Side-chain substitutions in a minibinder against an actinomycete protein

The binder covered a largely hydrophobic helix on the target, the loop following it, and a neighboring patch of strands and loops edged with lysine and arginine. That surface belongs to a pyridoxamine 5'-phosphate oxidase N-terminal domain-containing protein from Actinomycetes. All structures and binding changes here were computed, and none was checked by experiment.

Target sequence: MSIPAEIIASKQISLTTFRKDGTPVPTAVWHVASGDTITTVSAAAAGKVKRIRNNPRVEITACDVRGNVPPGAQTIAGTAVLLPDSQTDAARRLLESRYVTARIGGTLARLFHIKRPAAIGIVITV

Starting binder, 84 residues: SELERLYREAMALLDEALVGTWEMKLIFRALMRRYHSLEREIRRLGGPGSREARRAARERRALRRELRAVFKAMIAELRAEFAQ

The predicted pose of the binder on its target:
């Protein structure tokens, strides 16, 4: 299944992960789509990371910067994989190449020697 | 102060944007903590005459300059995102 153009073009996606009881939990993330995969990065301690470890099934919908999903937006299903550290670094660089806000953060952390909290890359196959 | 106003505005916009902002908020908070720590040190040293106070004041001025530029850039970027 191919990734819909509206998801490829959107800066934000609503990434839905699921609790053990099946409750959907949407969170807005930046992403980069390539072929049949979507790449994002999360804080390693985030709830979505725990949920993916328990259940790798996810859903993706385009959204705005506030996480609002417009009427009629297309939702697709995918399978999420948590990346090892070396691949997480590549995913982080990929997001920094796309998003000025992410690049500003990385630059400040390096310039002022701020210890960055642990992060983990997420690759979703659709 | 202008820096504190810019900081509060940038943080409010980061809180409203639900995407990718968690790390930036932590970085901005840490840098403002360092800025205020320098402020307190200068005050504790009793004025501009000591070498220690002058060094702290130079560091504070440099940090204020960088933070001001970065907060303005972040505010502009986020406002553009919200306008879309």
């Amino acid at each position: 299944m191919s990734i819909p153009a509206e998801i490829i073009a959107s800066k934000q996606i609503s990434l839905t992960t699921f609790r053990k009881d099946g409750t959907p939990v949407p969170t807005a993330v930046w992403h980069v789509a390539s072929g049949d995969t979507i790449t994002t990065v999360s804080a390693a301690a985030a709830g979505k990371v725990k949920r993916i470890r328990n259940n790798p099934r996810v859903e993706i919908t385009a959204c705005d910067v506030r996480g609002n999903v417009p009427p009629g937006a297309q939702t697709i299903a995918g399978t999420a994989v948590l990346l090892p550290d070396s691949q997480t670094d590549a995913a982080r660089r990929l997001l920094e190449s796309r998003y000025v806000t992410a690049r500003i953060g990385g630059t400040l952390a390096r310039l002022f020697h701020i210890k960055r909290p642990a992060a983990i890359g997420i690759v979703i196959t659709v | 102060s202008e820096l504190e106003r810019l900081y509060r505005e940038a943080m409010a916009l980061l809180d409203e944007a639900l995407v990718g902002t968690w790390e930036m908020k932590l970085i901005f908070r840490a840098l403002m903590r360092r800025y205020h720590s320098l402020e307190r040190e200068i005050r504790r040293l009793g004025g501009p005459g000591s070498r220690e106070a002058r060094r702290a004041a130079r560091e504070r001025r440099a940090l204020r300059r960088e933070l001001r530029a970065v907060f303005k850039a972040m505010i502009a970027e986020l406002r553009a995102e919200f306008a879309q």

In the starting model, the binder's second and third helices lay against the target between T101 and A119, while the loop after its first helix met target W30, V65 and R66. Each trial modified the running best, which was replaced only when a variant ranked higher.

Trial 1 combined V19→R, E66→D and E81→I. Binder V19, in the loop, had rested on target Q12, A28, V29 and W30. On the third helix, E66 had touched target F112 and E81 had formed a salt bridge with target K11. With these in place, the binder was predicted to underperform the running best. No reliable pose emerged. A charge in the mostly nonpolar site around position 19 is one possible cause.

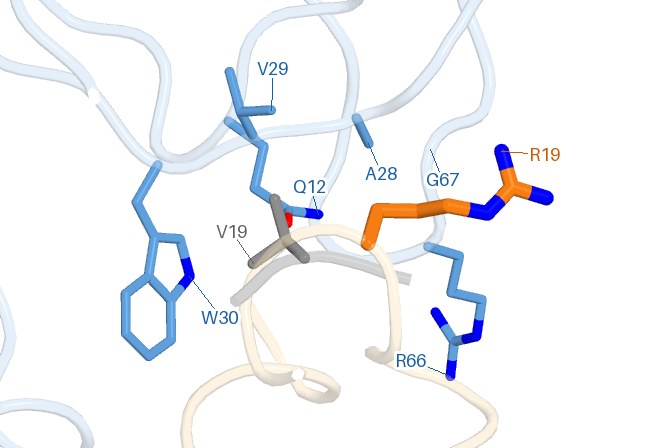
V19→R near target Q12, A28, V29 and W30, with the old side chain gray, the new one orange and target residues blue. Throughout, dashed lines are the polar contacts of just the one model drawn; a bond that most other predictions lack is treated as absent in the text.

Trial 2 made W22→Y, L26→M and E81→L. On the second helix, W22 had contacted target S42, A43, P117 and A119, and L26 had shared P117. E81 had paired with target K11. The substitutions left predicted binding as it was. The smaller Y22 kept target A43 and P117, M26 kept P117, and L81 moved to V65. Binder E77 also reached target T101, perhaps offsetting the losses.

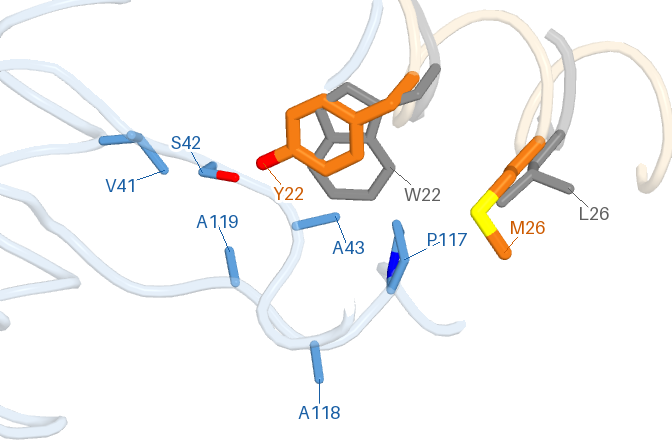
W22→Y and L26→M beside target S42, A43, P117 and A119.

Trial 3 paired A17→F, at a loop residue that had grazed target V65, with W22→M, which removed the ring lying against target A43 and P117. After these substitutions, the binder was expected to bind more loosely. It could not be placed with confidence. Flexible methionine may be a poor replacement for a flat ring, though neither change was tested alone.

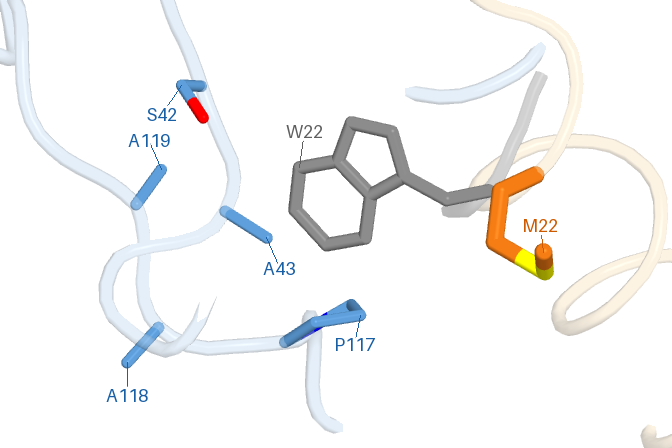
W22→M with target S42, A43, P117 and A119.

Trial 4 introduced V19→D, E23→F and F82→L. V19 had sat by target W30, E23 had paired with target R116 and touched P117, and F82, near the binder's end, had covered target V65 and R66. With all three in place, the binder appeared weaker than the running best in the prediction. There was no dependable pose, but this second charged replacement for V19 added to the suspicion that the site disfavors charge.

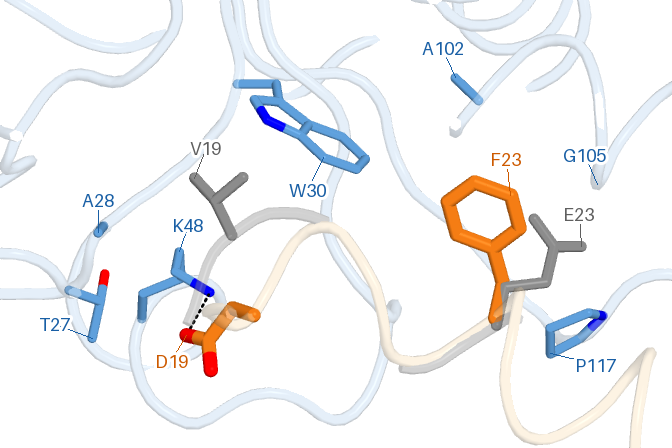
V19→D and E23→F among target A28, W30, G105 and P117.

Trial 5 tested V19→Y alone, where valine had touched target Q12, A28, V29 and W30. The substitution made little difference to computed binding. Tyrosine kept those partners and added V65, while binder I27 lost target L108. The site apparently had room for a large neutral residue without rewarding it.

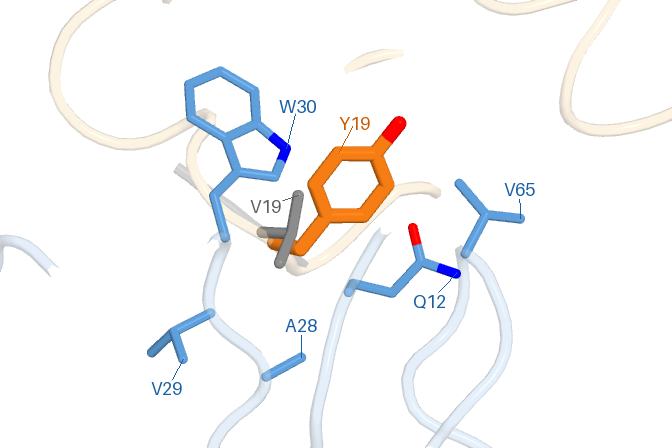
V19→Y with target Q12, A28, V29, W30 and V65.

Trial 6 made V19→F at the same patch, along with E66→F, where glutamate had leaned on target F112. Afterward, the binder was expected to bind as before. F19 only brushed target A28, whereas F66 contacted target L108 and F112. Binder F28 lost its contact with L108, so gains and losses may have cancelled.

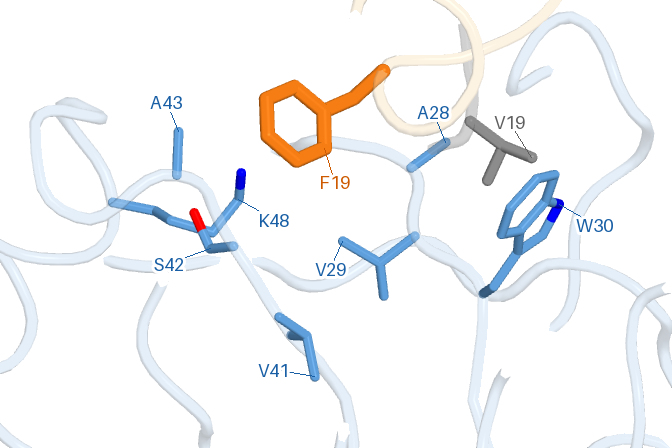
V19→F near target A28, V29 and W30.

Trial 7 applied L63→R and E66→Y to third-helix residues that had both touched target F112. With the pair in place, the binder was predicted to match the running best. Both kept F112, Y66 added target L108 and L111, and binder E77 reached target T101. However, binder R34 lost its hydrogen bond to the F112 backbone and E81 stopped packing against target K11, suggesting an even trade.

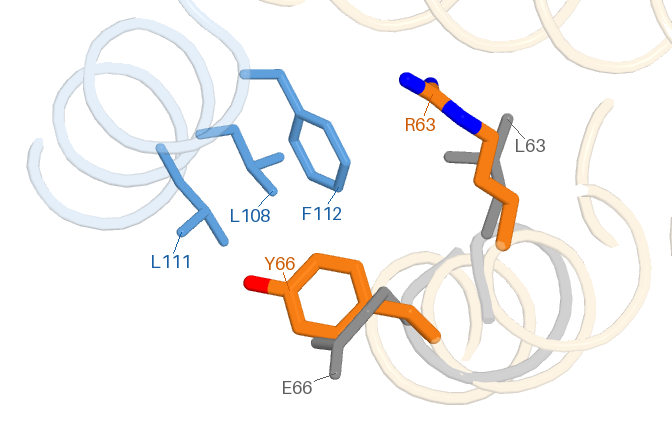
E66→Y and L63→R beside target L108, L111 and F112.

Trial 8 tested A17→Y, where alanine had only skimmed target V65. This left modelled binding about the same. Tyrosine hydrogen-bonded to target Q12 and W30 and lay against W30 and V65. The contacts alone don't explain the result, though new hydrogen bonds often merely replace those made with water.

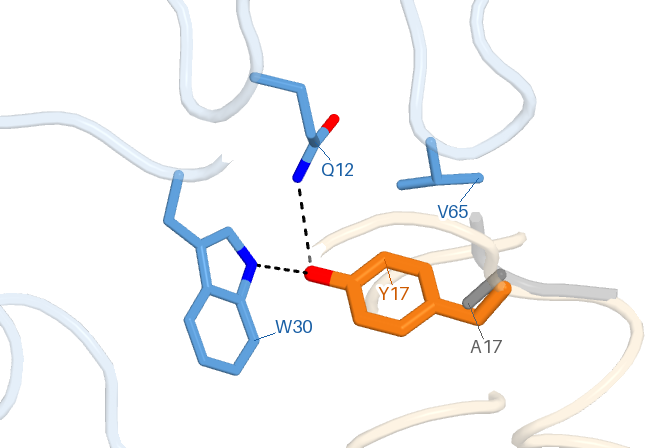
A17→Y with target Q12, W30 and V65.

Trial 9 combined W22→Y and E23→I. Both old residues had touched target P117, with W22 also reaching the strands and E23 pairing with target R116. After the change, looser binding was predicted, and no trustworthy pose was found. Since Y22 had been tolerated in trial 2, isoleucine or the combination was the likelier problem.

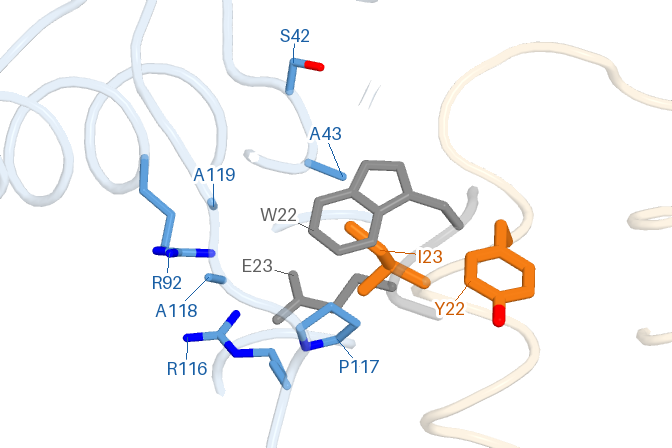
E23→I and W22→Y near target A43, R92, R116 and P117.

Trial 10 made L63→I and A73→R on the third helix. L63 had touched target F112, while A73 had no steady partner. With these in place, the binder was predicted to outbind the running best by a large margin, and both were carried forward. I63 kept F112, and R73 lay against target I104. Binder V19 gained target V65 and A62 gained F112, although I27 lost L108. Arginine's long aliphatic stem may have covered surface that alanine could not reach, and isoleucine may have fitted the aromatic ring better.

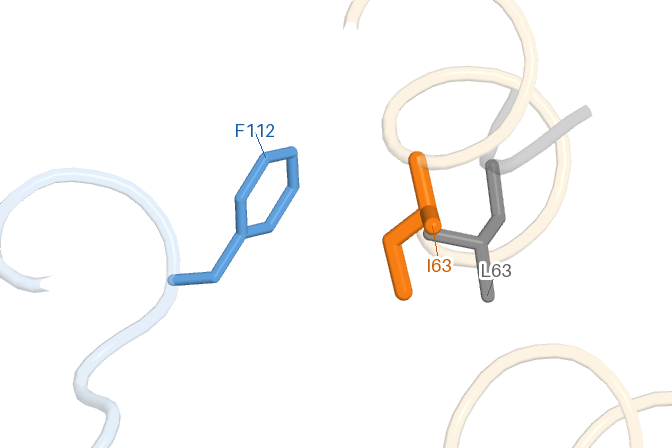
L63→I beside target F112.

Trial 11 introduced E16→I and I27→V. E16, on the first helix, had formed a salt bridge with target R66, and I27, on the second, had rested on target G105. The substitutions weakened predicted binding. I16 still touched R66 but could not pair with its charge, and the shorter V27 scarcely reached target G105, L108 and A109. Either loss could have been responsible.

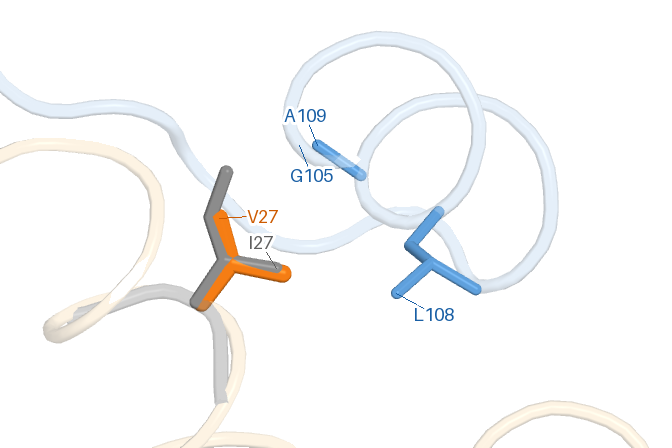
I27→V with target G105, L108 and A109.

Trial 12 tested L26→H, where leucine had lain against target P117. After this substitution, the binder was expected to bind tighter, and it became the running best. Histidine kept P117 and hydrogen-bonded to the backbone of target K115, while binder I27 regained target L108. A ring with polar nitrogens plausibly suited a loop offering both a proline and accessible backbone.

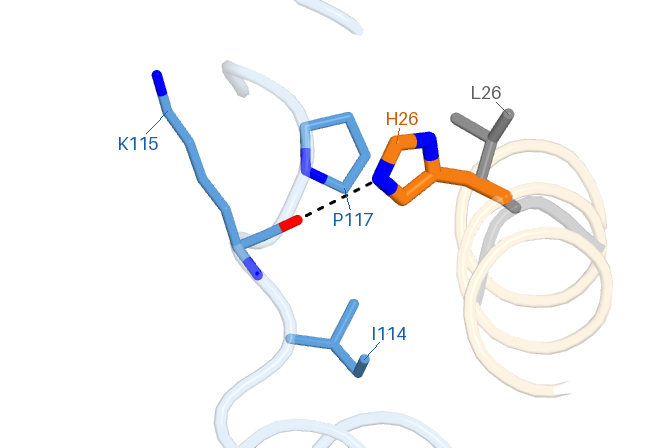
L26→H beside target I114, K115 and P117.

Trial 13 paired the reversal I63→L with F82→L. I63 had contacted target F112, and F82 target V65 and R66. With both in place, the binder fell behind the running best in the prediction. The leucines kept those partners. Elsewhere, binder V70 and E81 lost packing against target I104 and K11, while R34 and M74 gained it against F112 and I104. These mixed shifts gave no clear explanation.

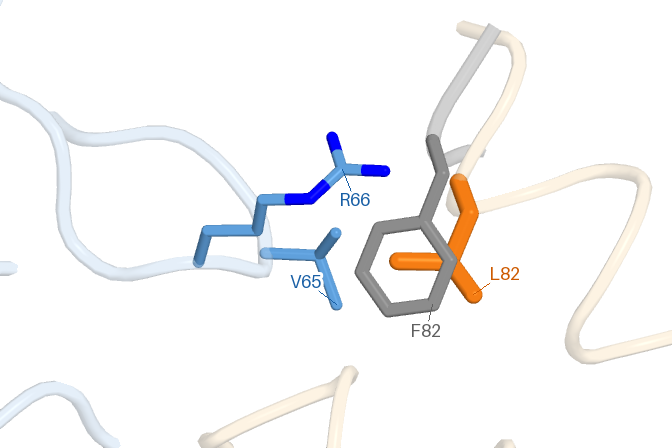
F82→L with target V65 and R66.

Trial 14 made E23→F and E66→A. In the running best, E23 had formed salt bridges with target R92 and R116 and touched P117, while E66 had contacted target L111 and F112. Together they strengthened computed binding and were carried forward. F23 spread over target G105, G106, R116 and P117, and A66 kept F112. Binder I27 shifted from target G105 to I114, and M24 lost I104. Aromatic packing may have compensated for the salt bridges, and removing a charge beside hydrophobic residues may have helped.

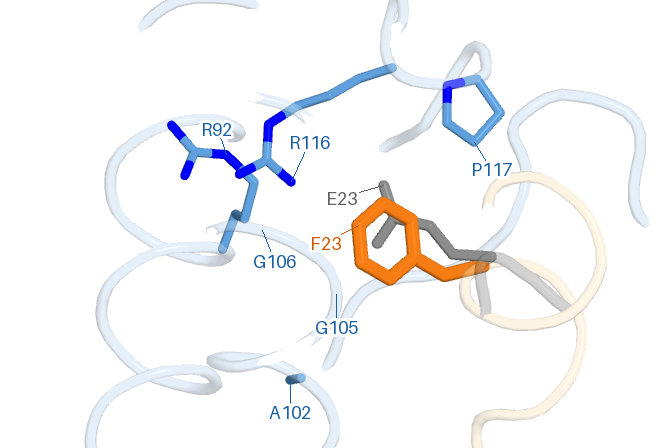
E23→F among target R92, G105, G106, R116 and P117.

Trial 15 combined the reversal F23→E with M24→V and M74→V. F23 had occupied the patch just described, M24 had touched target T101 and G105, and M74 had grazed T101. After these substitutions, tighter binding was predicted, and all three were kept. E23 recovered both salt bridges, V24 retained methionine's partners, and V74 made only slight contact. Binder F28 gained target I104 and L108, and E77 gained V100, while V19 lost V65. The compact valines may have let the helices settle against the target, but their share cannot be separated from glutamate's.

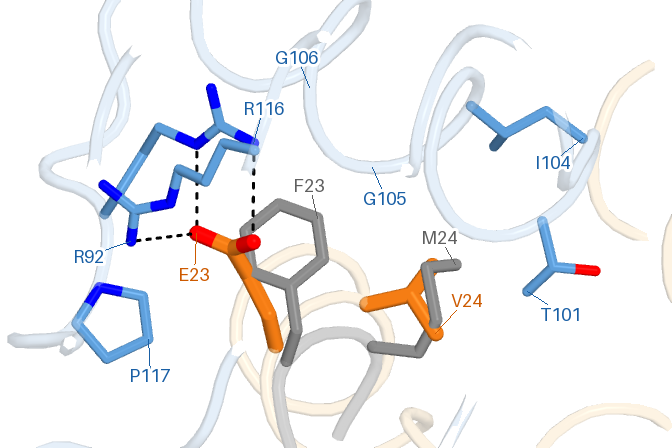
F23→E and M24→V near target R92, T101, G105, R116 and P117.

Trial 16 introduced G20→S and A30→Q. G20, in the loop, had brushed target A28 and W30, and A30 had touched target I114. With these in place, the binder appeared level with the running best in the calculation. S20 contacted target V29 and W30 and hydrogen-bonded to the W30 backbone, binder T21 also reached W30, and Q30 kept I114. Possibly balancing this, binder V19 lost target V29 and H26 lost its hydrogen bond.

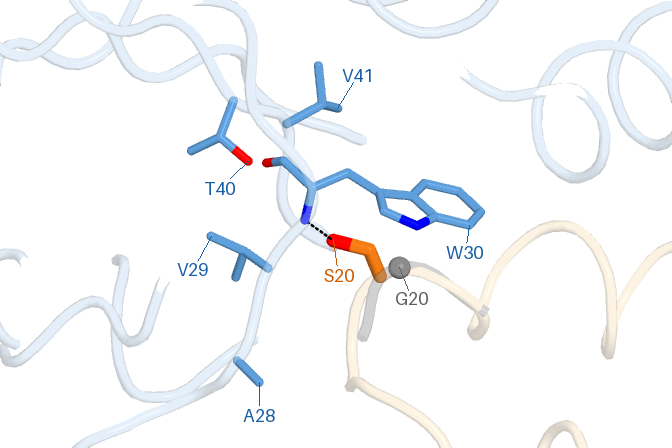
G20→S with target A28, V29 and W30.

Trial 17 made E81→K and F82→Y. E81 had paired with target K11, hydrogen-bonded to Q12 and touched V65, while F82 had covered V65 and R66. The substitutions reduced predicted affinity. Y82 kept its partners, but K81 had no lasting contact. Placing a positive charge opposite the target's lysine was the likelier cause.

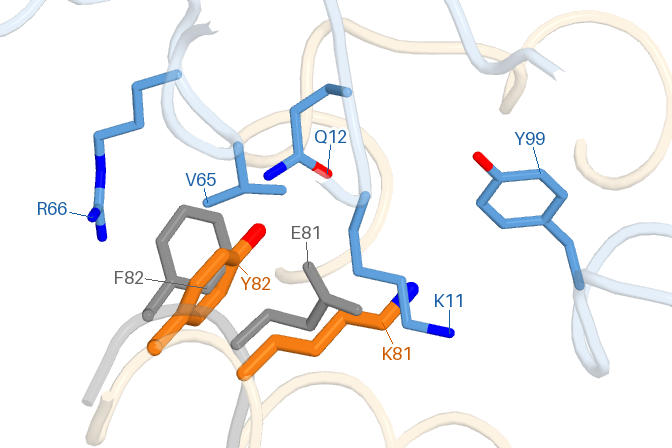
E81→K and F82→Y beside target K11, Q12, V65 and R66.

Trial 18 combined H26→F, V70→A and F82→L. H26 had engaged target K115 and P117, V70 had touched target I104, and F82 had covered target V65 and R66. Afterward, the binder was expected to bind much as before, so the running best stayed. F26 kept P117 without the hydrogen bond, and A70 hardly reached the target. L82 kept its partners and added a backbone hydrogen bond to R66. Binder R73 and V74 gained target V100 and I104, perhaps compensating, although E81 lost packing against K11.

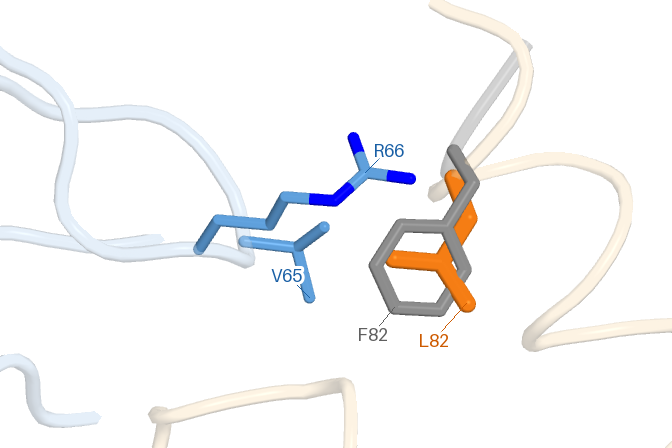
F82→L near target V65 and R66.

The best design overall came from trial 15. It carried M24→V, L26→H, L63→I, E66→A, A73→R and M74→V, ranked far above the start, and had a confidently predicted interface.

Final sequence: SELERLYREAMALLDEALVGTWEVKHIFRALMRRYHSLEREIRRLGGPGSREARRAARERRAIRRALRAVFKRVIAELRAEFAQ

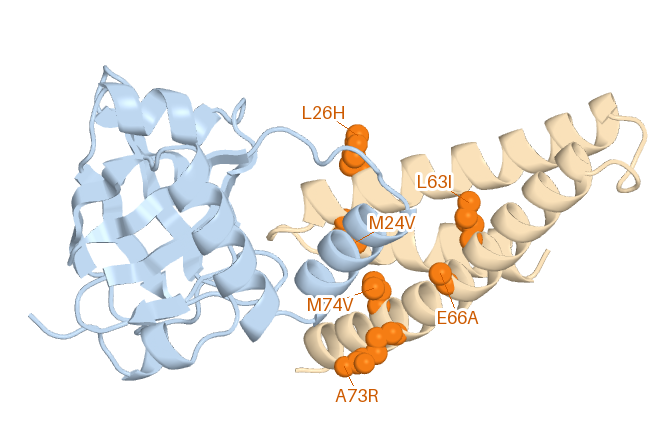
The final complex, with the target pale blue, the binder pale orange and side chains that differ from the start as orange spheres.

For this target, the predictions favored nonpolar cover over I104, L108, F112 and I114, supplied by binder I27, F28, L31, I63, A66, V70 and the stem of R73. Compact residues at 24, 66 and 74 belonged to improved designs, always alongside other substitutions, whereas variants with aromatics at 66 brought no net gain. Against the target's strands, the favored arrangement was an uncharged residue at binder 19, where valine sufficed, and an aromatic ring at 22.

Around that core, the predictions favored acids facing the target's basic residues: binder E16 with R66, E23 with R92 and R116, and E81 with K11, though position 23 also accommodated phenylalanine. Target backbone offered further anchors for binder L18, R34 and H26, and that histidine was the only substitution to improve predicted binding on its own. Binder 82 suited a hydrophobic residue over target V65 and R66. The things to avoid, all inferred from combined substitutions, were charge at 19, losing the ring at 22, isoleucine at 23, lysine at 81, and removing the acid at 16 while shortening 27.